Nanobody design against ApaG: a walk through the mutations

Target, protein ApaG from Gammaproteobacteria: MDSADKVFVHVMPHYMAEESNADKNRYVFSYTVSITNETEQPVQLMSRHWIITNGETLATQEVRGDGVVGQQPIIQPGDSYTYTSGTVMEAPVGTMHGRYTMLDQDGEFFDVSIPVFTLAVTNSVH

Starting nanobody, numbered sequentially along the chain: QVQLVESGGGLVQAEGSLRLSCLVSGDGFSVFTVGWYRQAPGKQREFVARINIDGSLDYADSVRGRFTISKDNSKKTLYLQMGSLQPEDTAVYYCRLDMVQPYWGQGTQVTVSS

Backbone model:
């Protein structure tokens, strides 16, 4: 009954064409994250760790920080927390993955994996 | 890559007004959460106001009704209109852009004399 096995992360990336400038290799992506707590107690999102890979150069960047979007939300049993953030890539394709560090009511920290997702320029052709 | 530069701080008498500006260079200003924080001497930095991605506004209780946050995407500038200023509003004011990592300005001093 590991708490990490009952906290689920889903990520929906989106290419922001109007905010990007491909001529200058600036590709703006947003990502909307949904975190669902299916445990029986409240959990608090304390910090994040992102690993970002440029798909053309294979260079990686790591980002660590407290909370998300300036918040350390407490997610009640059965509830979801959703937020949107973003990044600027110097390539039209790449990946992100990482982890959240959570705190339960017993004062125990545990990590929840963020599944890998692709950031890619996608245009509606029709 | 992202740089934020605050301006518009200064000395003002109680009940006065100031307008702070934050010029943002780089990407992300138009779509991601931007806001103001402040730090008084000897205190922790605290939230003041923000514009969320969906355009909704949040204010700290201590400033609600007195401060107004706004932005101009074409000028890449975030604003804080501060009215009815009190000595307790004395602080260094910082702007912040929230992306995968947060970006902070260097701050602008606001001093409210009684």
């Amino acid at each position: 009954m590991d708490s990490a096995d009952k906290v689920f992360v889903h990520v929906m990336p989106h290419y922001m064409a109007e905010e990007s400038n491909a001529d200058k290799n600036r590709y703006v992506f947003s990502y909307t994250v949904s975190i669902t707590n299916e445990t029986e107690q409240p959990v608090q999102l304390m910090s994040r760790h992102w690993i970002i890979t440029n798909g053309e150069t294979l260079a990686t960047q790591e980002v660590r920080g407290d909370g998300v979007v300036g918040q350390q939300p407490i997610i009640q049993p059965g509830d979801s927390y959703t937020y949107t953030s973003g990044t600027v890539m110097e390539a039209p394709v790449g990946t992100m993955h990482g982890r959240y560090t959570m705190l339960d009511q017993d004062g125990e920290f545990f990590d929840v994996s963020i599944p890998v997702f692709t950031l890619a320029v996608t245009n509606s052709v029709h | 890559q992202v740089q934020l530069v605050e301006s518009g701080g200064g000395l003002v008498q109680a009940e006065g007004s100031l307008r702070l500006s934050c010029l943002v260079s780089g990407d992300g200003f138009s779509v991601f959460t931007v806001g103001w924080y402040r730090q008084a001497p000897g205190k922790q930095r605290e939230f003041v106001a923000r514009i969320n991605i969906d355009g909704s506004l949040d204010y700290a209780d201590s400033v609600r009704g007195r401060f107004t946050i706004s932005k101009d995407n074409s000028k890449k500038t975030l604003y804080l209109q501060m009215g009815s200023l009190q000595p307790e509003d004395t602080a260094v004011y910082y702007c912040r852009l929230d992306m995968v990592q947060p970006y902070w300005g260097q701050g602008t001093q606001v001093t409210v004399s009684s």

Every structure and every binding outcome below is computed from a modelled interface, not measured in a laboratory.

1. The first design is p.Gln101Trp, in CDR3 of the binder. It is predicted to bind the target less avidly than the parent, here the starting nanobody, so the parent stands. Gln101 packs against the target's Val63, and Trp101 still does. What disappears is next door: the backbone hydrogen bond from the binder's Met99 to the target's Ser85. The bulk of tryptophan may disturb its neighbours without earning any new contact in return.

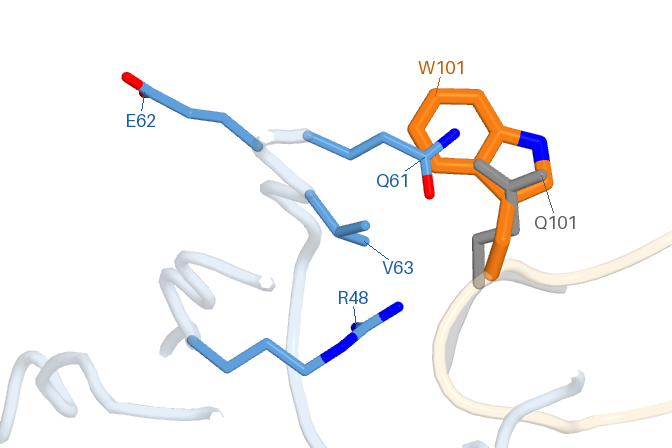
Close-up of p.Gln101Trp near the target's Arg48, Gln61, Glu62 and Val63, with the old side chain gray, the new one orange and target residues blue. These views use one predicted model apiece and draw its polar contacts as dashes; the text goes by what most predictions agree on, which may be fewer bonds.

2. Next comes p.Val100Pro, also in CDR3. The predicted binding call is greatly weakened relative to the parent, which is kept. Val100 packs on the target's Tyr31, Trp50, Ile52, Val63 and Thr87, and its backbone hydrogen-bonds to Arg48 and Gly86. With Pro100, the model settles on no reliable placement, so no new contacts can be read. Proline stiffens the backbone and lacks the usual NH group, which probably suits a position so dependent on backbone hydrogen bonds poorly.

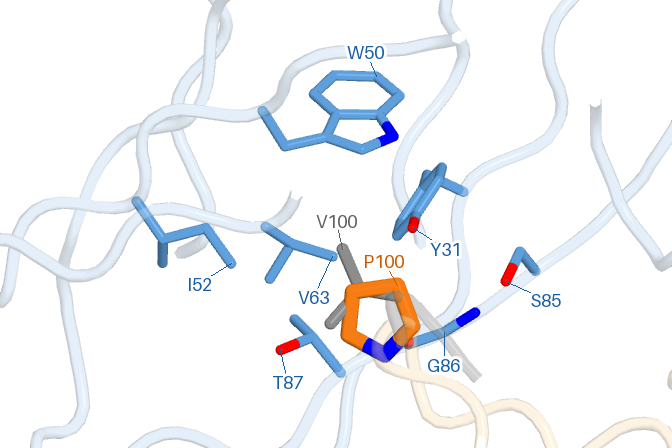
Close-up of p.Val100Pro with the target's Tyr31, Trp50, Ile52, Val63, Ser85, Gly86 and Thr87.

3. The design p.Phe32Leu/p.Val100Thr changes CDR1 and CDR3 together. By prediction, it binds far less strongly than the parent, which is retained. Phe32 packs on the target's Val28, Ser30, Ser85 and Gly86, while Val100 makes the contacts described above. Neither replacement is placed with confidence. Both mutations reduce nonpolar character, leucine by losing the aromatic ring and threonine by adding a hydroxyl, and that may be the trouble. The pair does not show which change matters more.

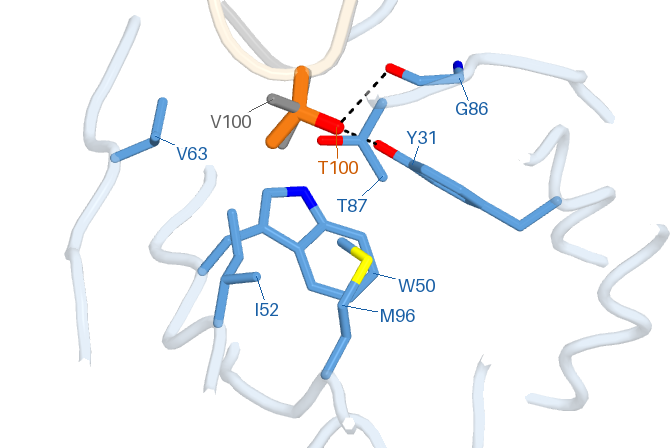
Close-up of p.Val100Thr with the target's Tyr31, Trp50, Ile52, Val63, Gly86, Thr87 and Met96.

4. The design p.Thr33Gln alters CDR1. With it installed, the nanobody is predicted to prove a superior binder to the parent, and it becomes the new parent. Thr33 has no lasting contact with the target. Gln33 forms a side-chain hydrogen bond to the backbone of the target's Val69. The likely reason is reach: glutamine is longer than threonine and carries a polar amide at its end.

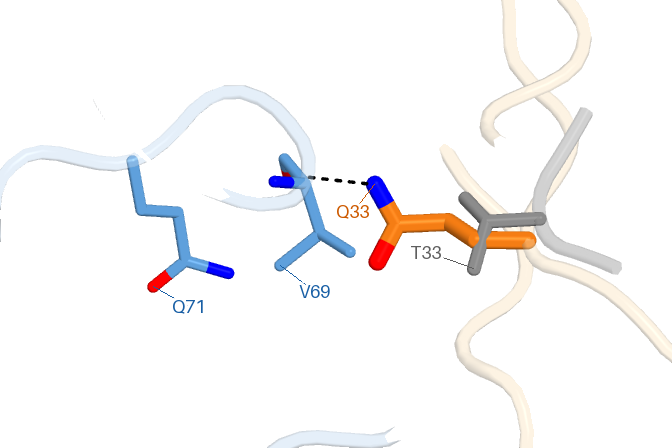
Close-up of p.Thr33Gln with the target's Val69 and Gln71.

5. The mutation p.Met99Asp falls in CDR3. This variant is likely to bind the target far less avidly than the parent, so it is not carried forward. Met99 packs on the target's Gly86 and Thr87, and its backbone hydrogen-bonds to Ser85. Asp99 has no dependable modelled position. Exchanging a flexible nonpolar side chain for a short, negatively charged one plausibly forfeits the packing here.

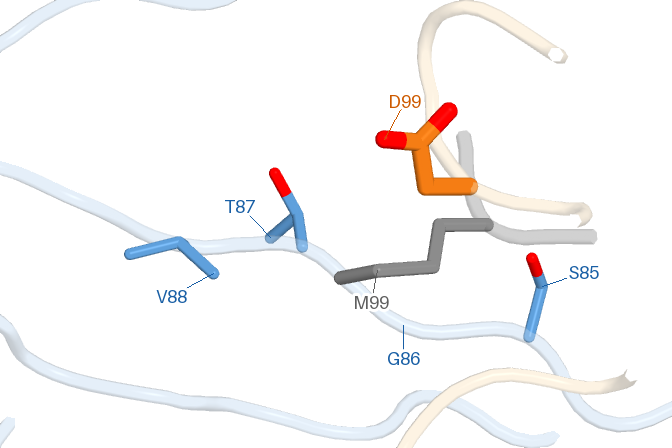
Close-up of p.Met99Asp with the target's Ser85, Gly86, Thr87 and Val88.

6. The design p.Asp58Glu sits in CDR2. Its predicted binding call is essentially unchanged relative to the parent, which stays in place. Neither Asp58 nor Glu58 holds a steady contact with the target. The mutation keeps the negative charge and adds only a little length, so a neutral result is unsurprising at a position away from the modelled contacts.

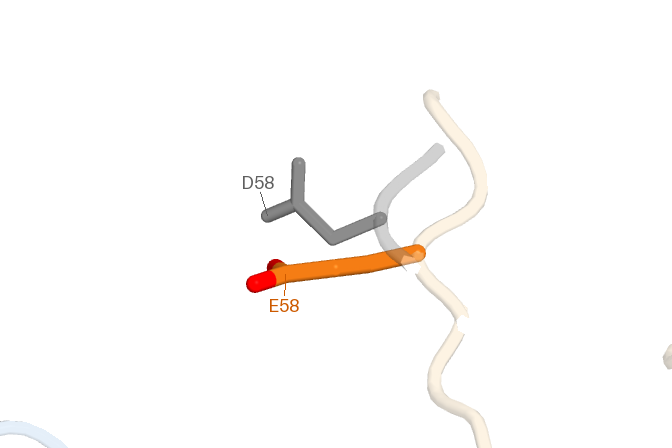
Close-up of p.Asp58Glu, where no target residue lies close enough to be drawn.

7. The design p.Asn52Tyr/p.Pro102Thr joins a CDR2 mutation to one in CDR3. It is predicted to bind the target more strongly than the parent, and both mutations are carried forward. Asn52 makes no steady contact, whereas Tyr52 hydrogen-bonds to the target's Gln71. Pro102 only grazes Arg48, whereas Thr102 hydrogen-bonds to it. Each replacement brings a hydroxyl group within reach of a polar target residue, which may explain the gain, but the pair cannot say how the credit divides.

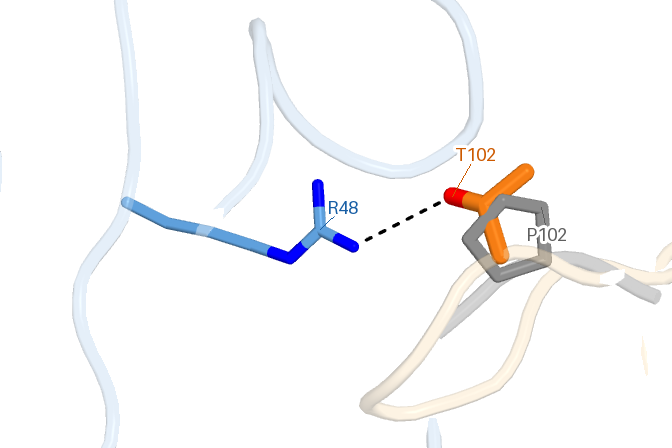
Close-up of p.Pro102Thr with the target's Arg48.

8. The design p.Phe32Tyr/p.Asp98Leu touches CDR1 and CDR3. With both installed, the nanobody is predicted to prove a far inferior binder, and the parent is unchanged. Phe32 packs on Val28, Ser30, Ser85 and Gly86 of the target, and Asp98 packs on Val69. The model places neither new side chain confidently. Tyrosine adds a hydroxyl to a ring in close packing, and leucine removes a charge. Either could contribute, but the contacts cannot separate them.

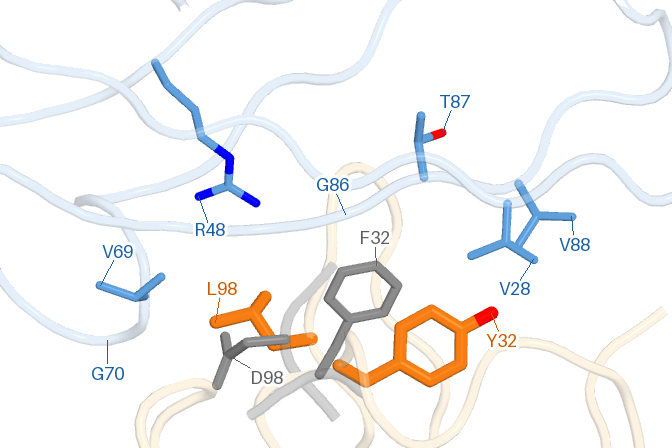
Close-up of p.Phe32Tyr/p.Asp98Leu with the target's Val28, Arg48, Val69, Gly70, Gly86, Thr87 and Val88.

9. The design p.Val31Leu/p.Met99Leu makes two nonpolar swaps, in CDR1 and CDR3. It is likely to bind far less avidly than the parent, which remains. Val31 packs on the target's Met16 and Glu19; Leu31 packs on Met16, Val28 and Ser30. Leu99 keeps the backbone hydrogen bond to Ser85 and the packing on Gly86 but loses Thr87. Nearby, the binder's Ser30 gains a hydrogen bond to Glu19, while Phe32 loses its packing on Val28, Ser30 and Ser85. The larger Leu31 may be displacing Phe32, though the effects of the two mutations remain entangled.

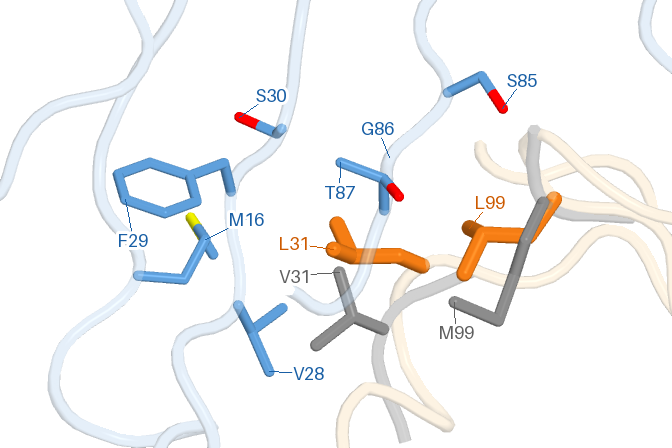
Close-up of p.Val31Leu/p.Met99Leu with the target's Met16, Val28, Phe29, Ser30, Ser85, Gly86 and Thr87.

10. The design p.Thr102Phe revisits CDR3. The predicted binding call is weakened relative to the parent, so Thr102 stays. Thr102 hydrogen-bonds to the target's Arg48. Phe102 instead packs on Arg48 and Val69, and the binder's Asp98 loses its own packing on Val69. Phenylalanine offers more surface but no side-chain hydrogen bond, and that exchange seems unfavorable here.

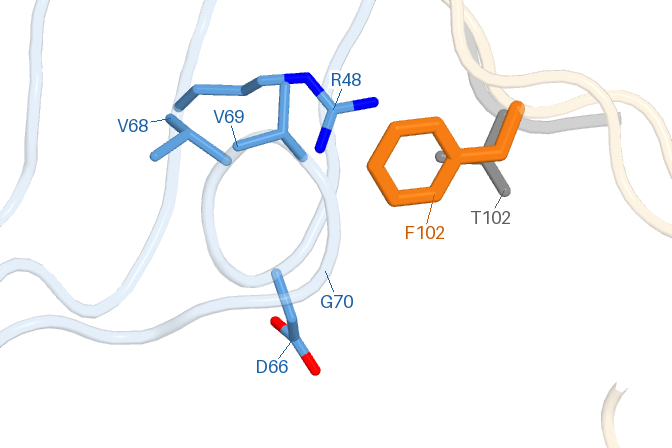
Close-up of p.Thr102Phe with the target's Arg48, Asp66, Val68, Val69 and Gly70.

11. The design p.Asp27Gly/p.Phe32Leu places both mutations in CDR1. It is predicted to bind less strongly than the parent, which is kept. Asp27 forms a salt bridge with the target's Arg26 and packs on Val88; Gly27 is left with only marginal contacts. Leu32 holds Ser85 and Gly86 but gives up Val28 and Ser30. The binder's Ser30 and Lys76 gain polar contacts with Glu19, while Thr102 loses its hydrogen bond to Arg48. The new contacts evidently do not compensate in the model, perhaps because a charge and an aromatic ring are both gone.

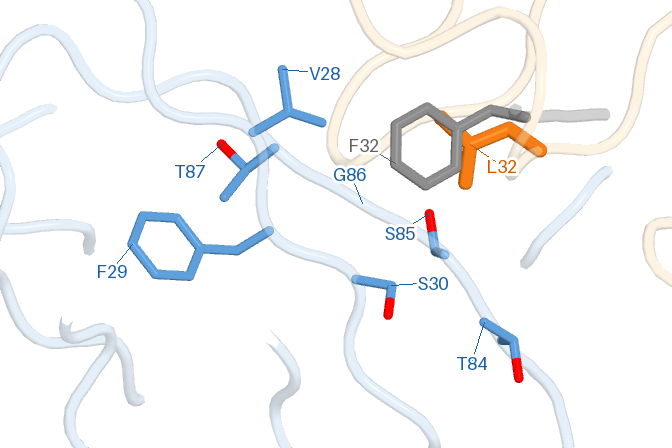
Close-up of p.Phe32Leu with the target's Val28, Phe29, Ser30, Thr84, Ser85, Gly86 and Thr87.

12. The design p.Ile53His is in CDR2. With it installed, the nanobody is predicted to prove a superior binder, and it becomes the new parent. Ile53 packs on the target's Thr84. His53 keeps that packing and adds a hydrogen bond to the same residue. Threonine has both a methyl and a hydroxyl group, so a side chain able to pack and hydrogen-bond is a plausible match.

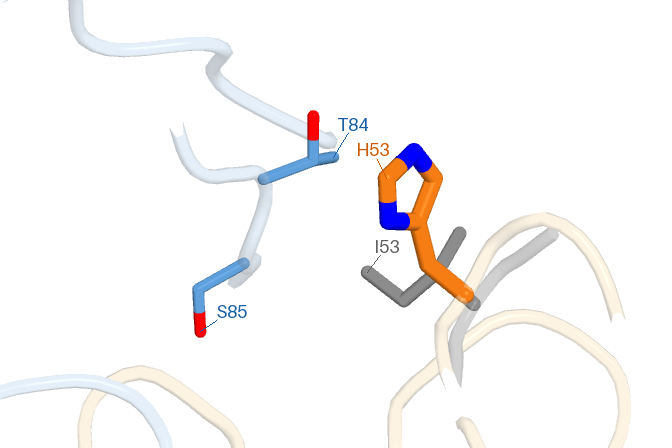
Close-up of p.Ile53His with the target's Thr84 and Ser85.

13. The design p.Asp27Leu/p.Arg50Ser spans CDR1 and CDR2. It is likely to bind the target less avidly than the parent, which stands. In this parent, Asp27 packs on the target's Val28 and Val88, and Leu27 does the same. Arg50 has only slight contact with Gly70 and Gln71, which Ser50 lacks. These small differences do not clearly explain the drop. Both mutations remove a charge, which may matter, but neither is tested alone.

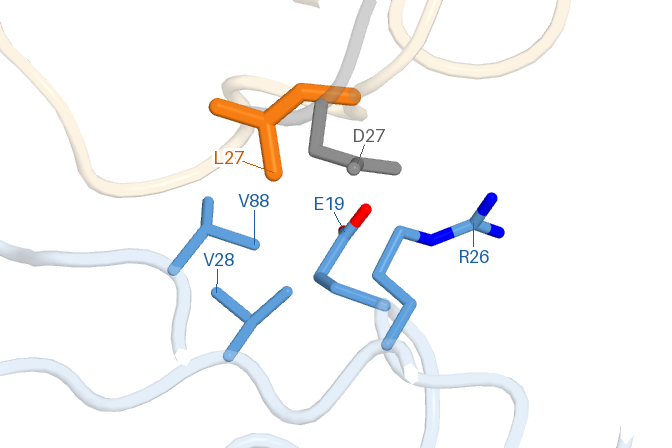
Close-up of p.Asp27Leu with the target's Glu19, Arg26, Val28 and Val88.

14. The design p.Gln33Asn/p.Arg96Lys pairs CDR1 with CDR3. The predicted binding call is weakened relative to the parent, and neither mutation is kept. Gln33 packs on the target's Val69 and hydrogen-bonds to its backbone; Asn33 merely brushes it. Arg96 has light contact with Val69 and Gly70, and Lys96 keeps only a trace of it at Gly70. Asparagine has the same amide as glutamine on a shorter chain, so lost reach is a reasonable explanation, with some doubt left by the second mutation.

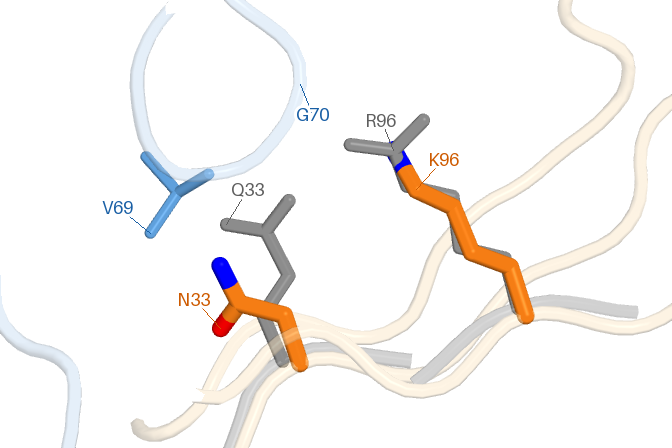
Close-up of p.Gln33Asn/p.Arg96Lys with the target's Val69 and Gly70.

15. The design p.Tyr52Asn restores the starting residue in CDR2. It is predicted to bind about as strongly as the parent, which keeps Tyr52. The tyrosine's hydrogen bond to the target's Gln71 disappears, and Asn52 makes no steady contact. That bond therefore seems to add little in this background. The earlier gain from p.Asn52Tyr/p.Pro102Thr may owe more to Thr102, although the parent has since acquired His53 as well.

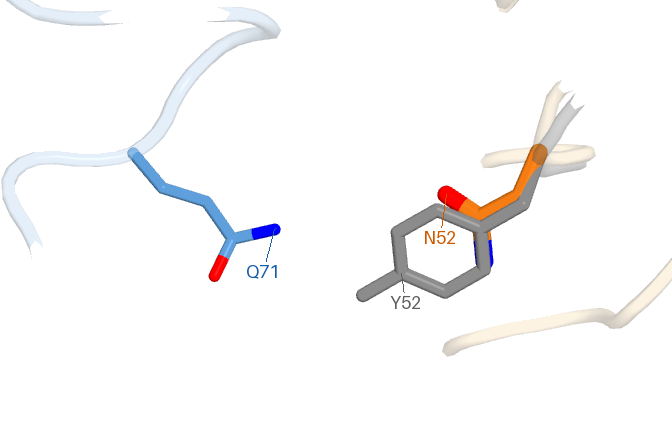
Close-up of p.Tyr52Asn with the target's Gln71.

16. The design p.Arg50Phe/p.Asp98Tyr changes CDR2 and CDR3. With both installed, the nanobody is predicted to prove an inferior binder, so the parent continues. Phe50 loses Arg50's slight contacts with Gly70 and Gln71. Tyr98 keeps Asp98's packing on Val69 and adds Gly70. Meanwhile, Gln33 loses its packing on Val69 and Tyr52 its hydrogen bond to Gln71. Two large aromatic rings may crowd their neighbours, but their separate effects are unknown.

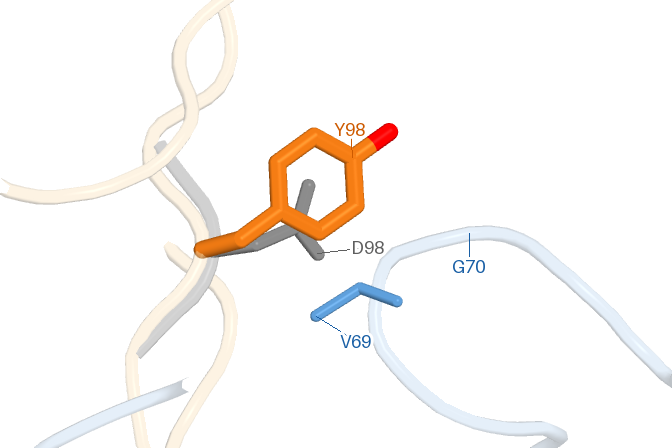
Close-up of p.Asp98Tyr with the target's Val69 and Gly70.

17. The design p.Val100Arg returns to CDR3. It is likely to bind the target less avidly than the parent, which is retained. Arg100 keeps the backbone hydrogen bonds to Arg48 and Gly86 and the packing on Ile52, Val63 and Thr87. It even adds hydrogen bonds to Gln61 and Thr87. However, it loses the packing on Trp50, and the binder's Asp27 loses Val28. A long, charged side chain probably fits this largely nonpolar patch less well than compact valine, despite its extra polar contacts.

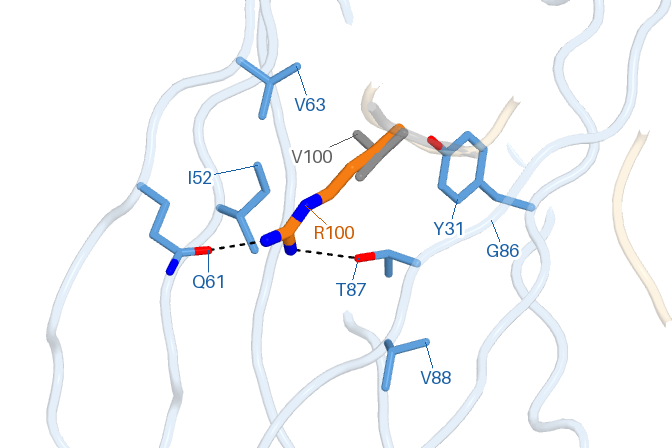
Close-up of p.Val100Arg with the target's Tyr31, Ile52, Gln61, Val63, Gly86, Thr87 and Val88.

The best design overall carries p.Thr33Gln/p.Asn52Tyr/p.Ile53His/p.Pro102Thr and is predicted to bind far more strongly than the starting nanobody.

Final nanobody: QVQLVESGGGLVQAEGSLRLSCLVSGDGFSVFQVGWYRQAPGKQREFVARIYHDGSLDYADSVRGRFTISKDNSKKTLYLQMGSLQPEDTAVYYCRLDMVQTYWGQGTQVTVSS

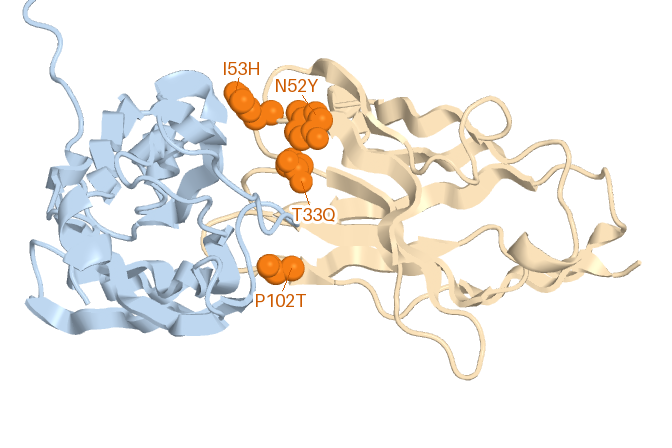
The whole final complex, with ApaG in pale blue, the nanobody in pale orange and the side chains that differ from the start as orange spheres.

What this target wants from a binder

The predictions favor a nonpolar core in CDR3, flanked by well-chosen polar contacts. At position 100, they favor a compact nonpolar side chain such as valine, facing the target's Trp50, Ile52, Val63 and Thr87; proline and arginine each fare worse alone. At position 99, methionine is favored over aspartate, while leucine is tested only alongside another mutation. Phe32 looks valuable against Val28, Ser30, Ser85 and Gly86, since every design that alters it is weaker, but each also changes a second residue.

Around this core, the predictions favor side chains that reach polar partners. Gln33 suits the backbone of Val69, and His53 suits Thr84. Thr102 suits Arg48 better than phenylalanine does, although its advantage over proline is never isolated. Position 52 appears tolerant, as does position 58 for a change that keeps its charge.

The predictions advise against forcing bulk into position 101, where tryptophan is weaker than glutamine. Caution also seems wise at positions 27, 31, 50, 96 and 98: every design that changes them is weaker, but always in combination, so their individual roles remain open. A final lesson is that adding contacts is not enough: Arg100 gains hydrogen bonds and still loses ground, so a new contact is best weighed against the packing it displaces.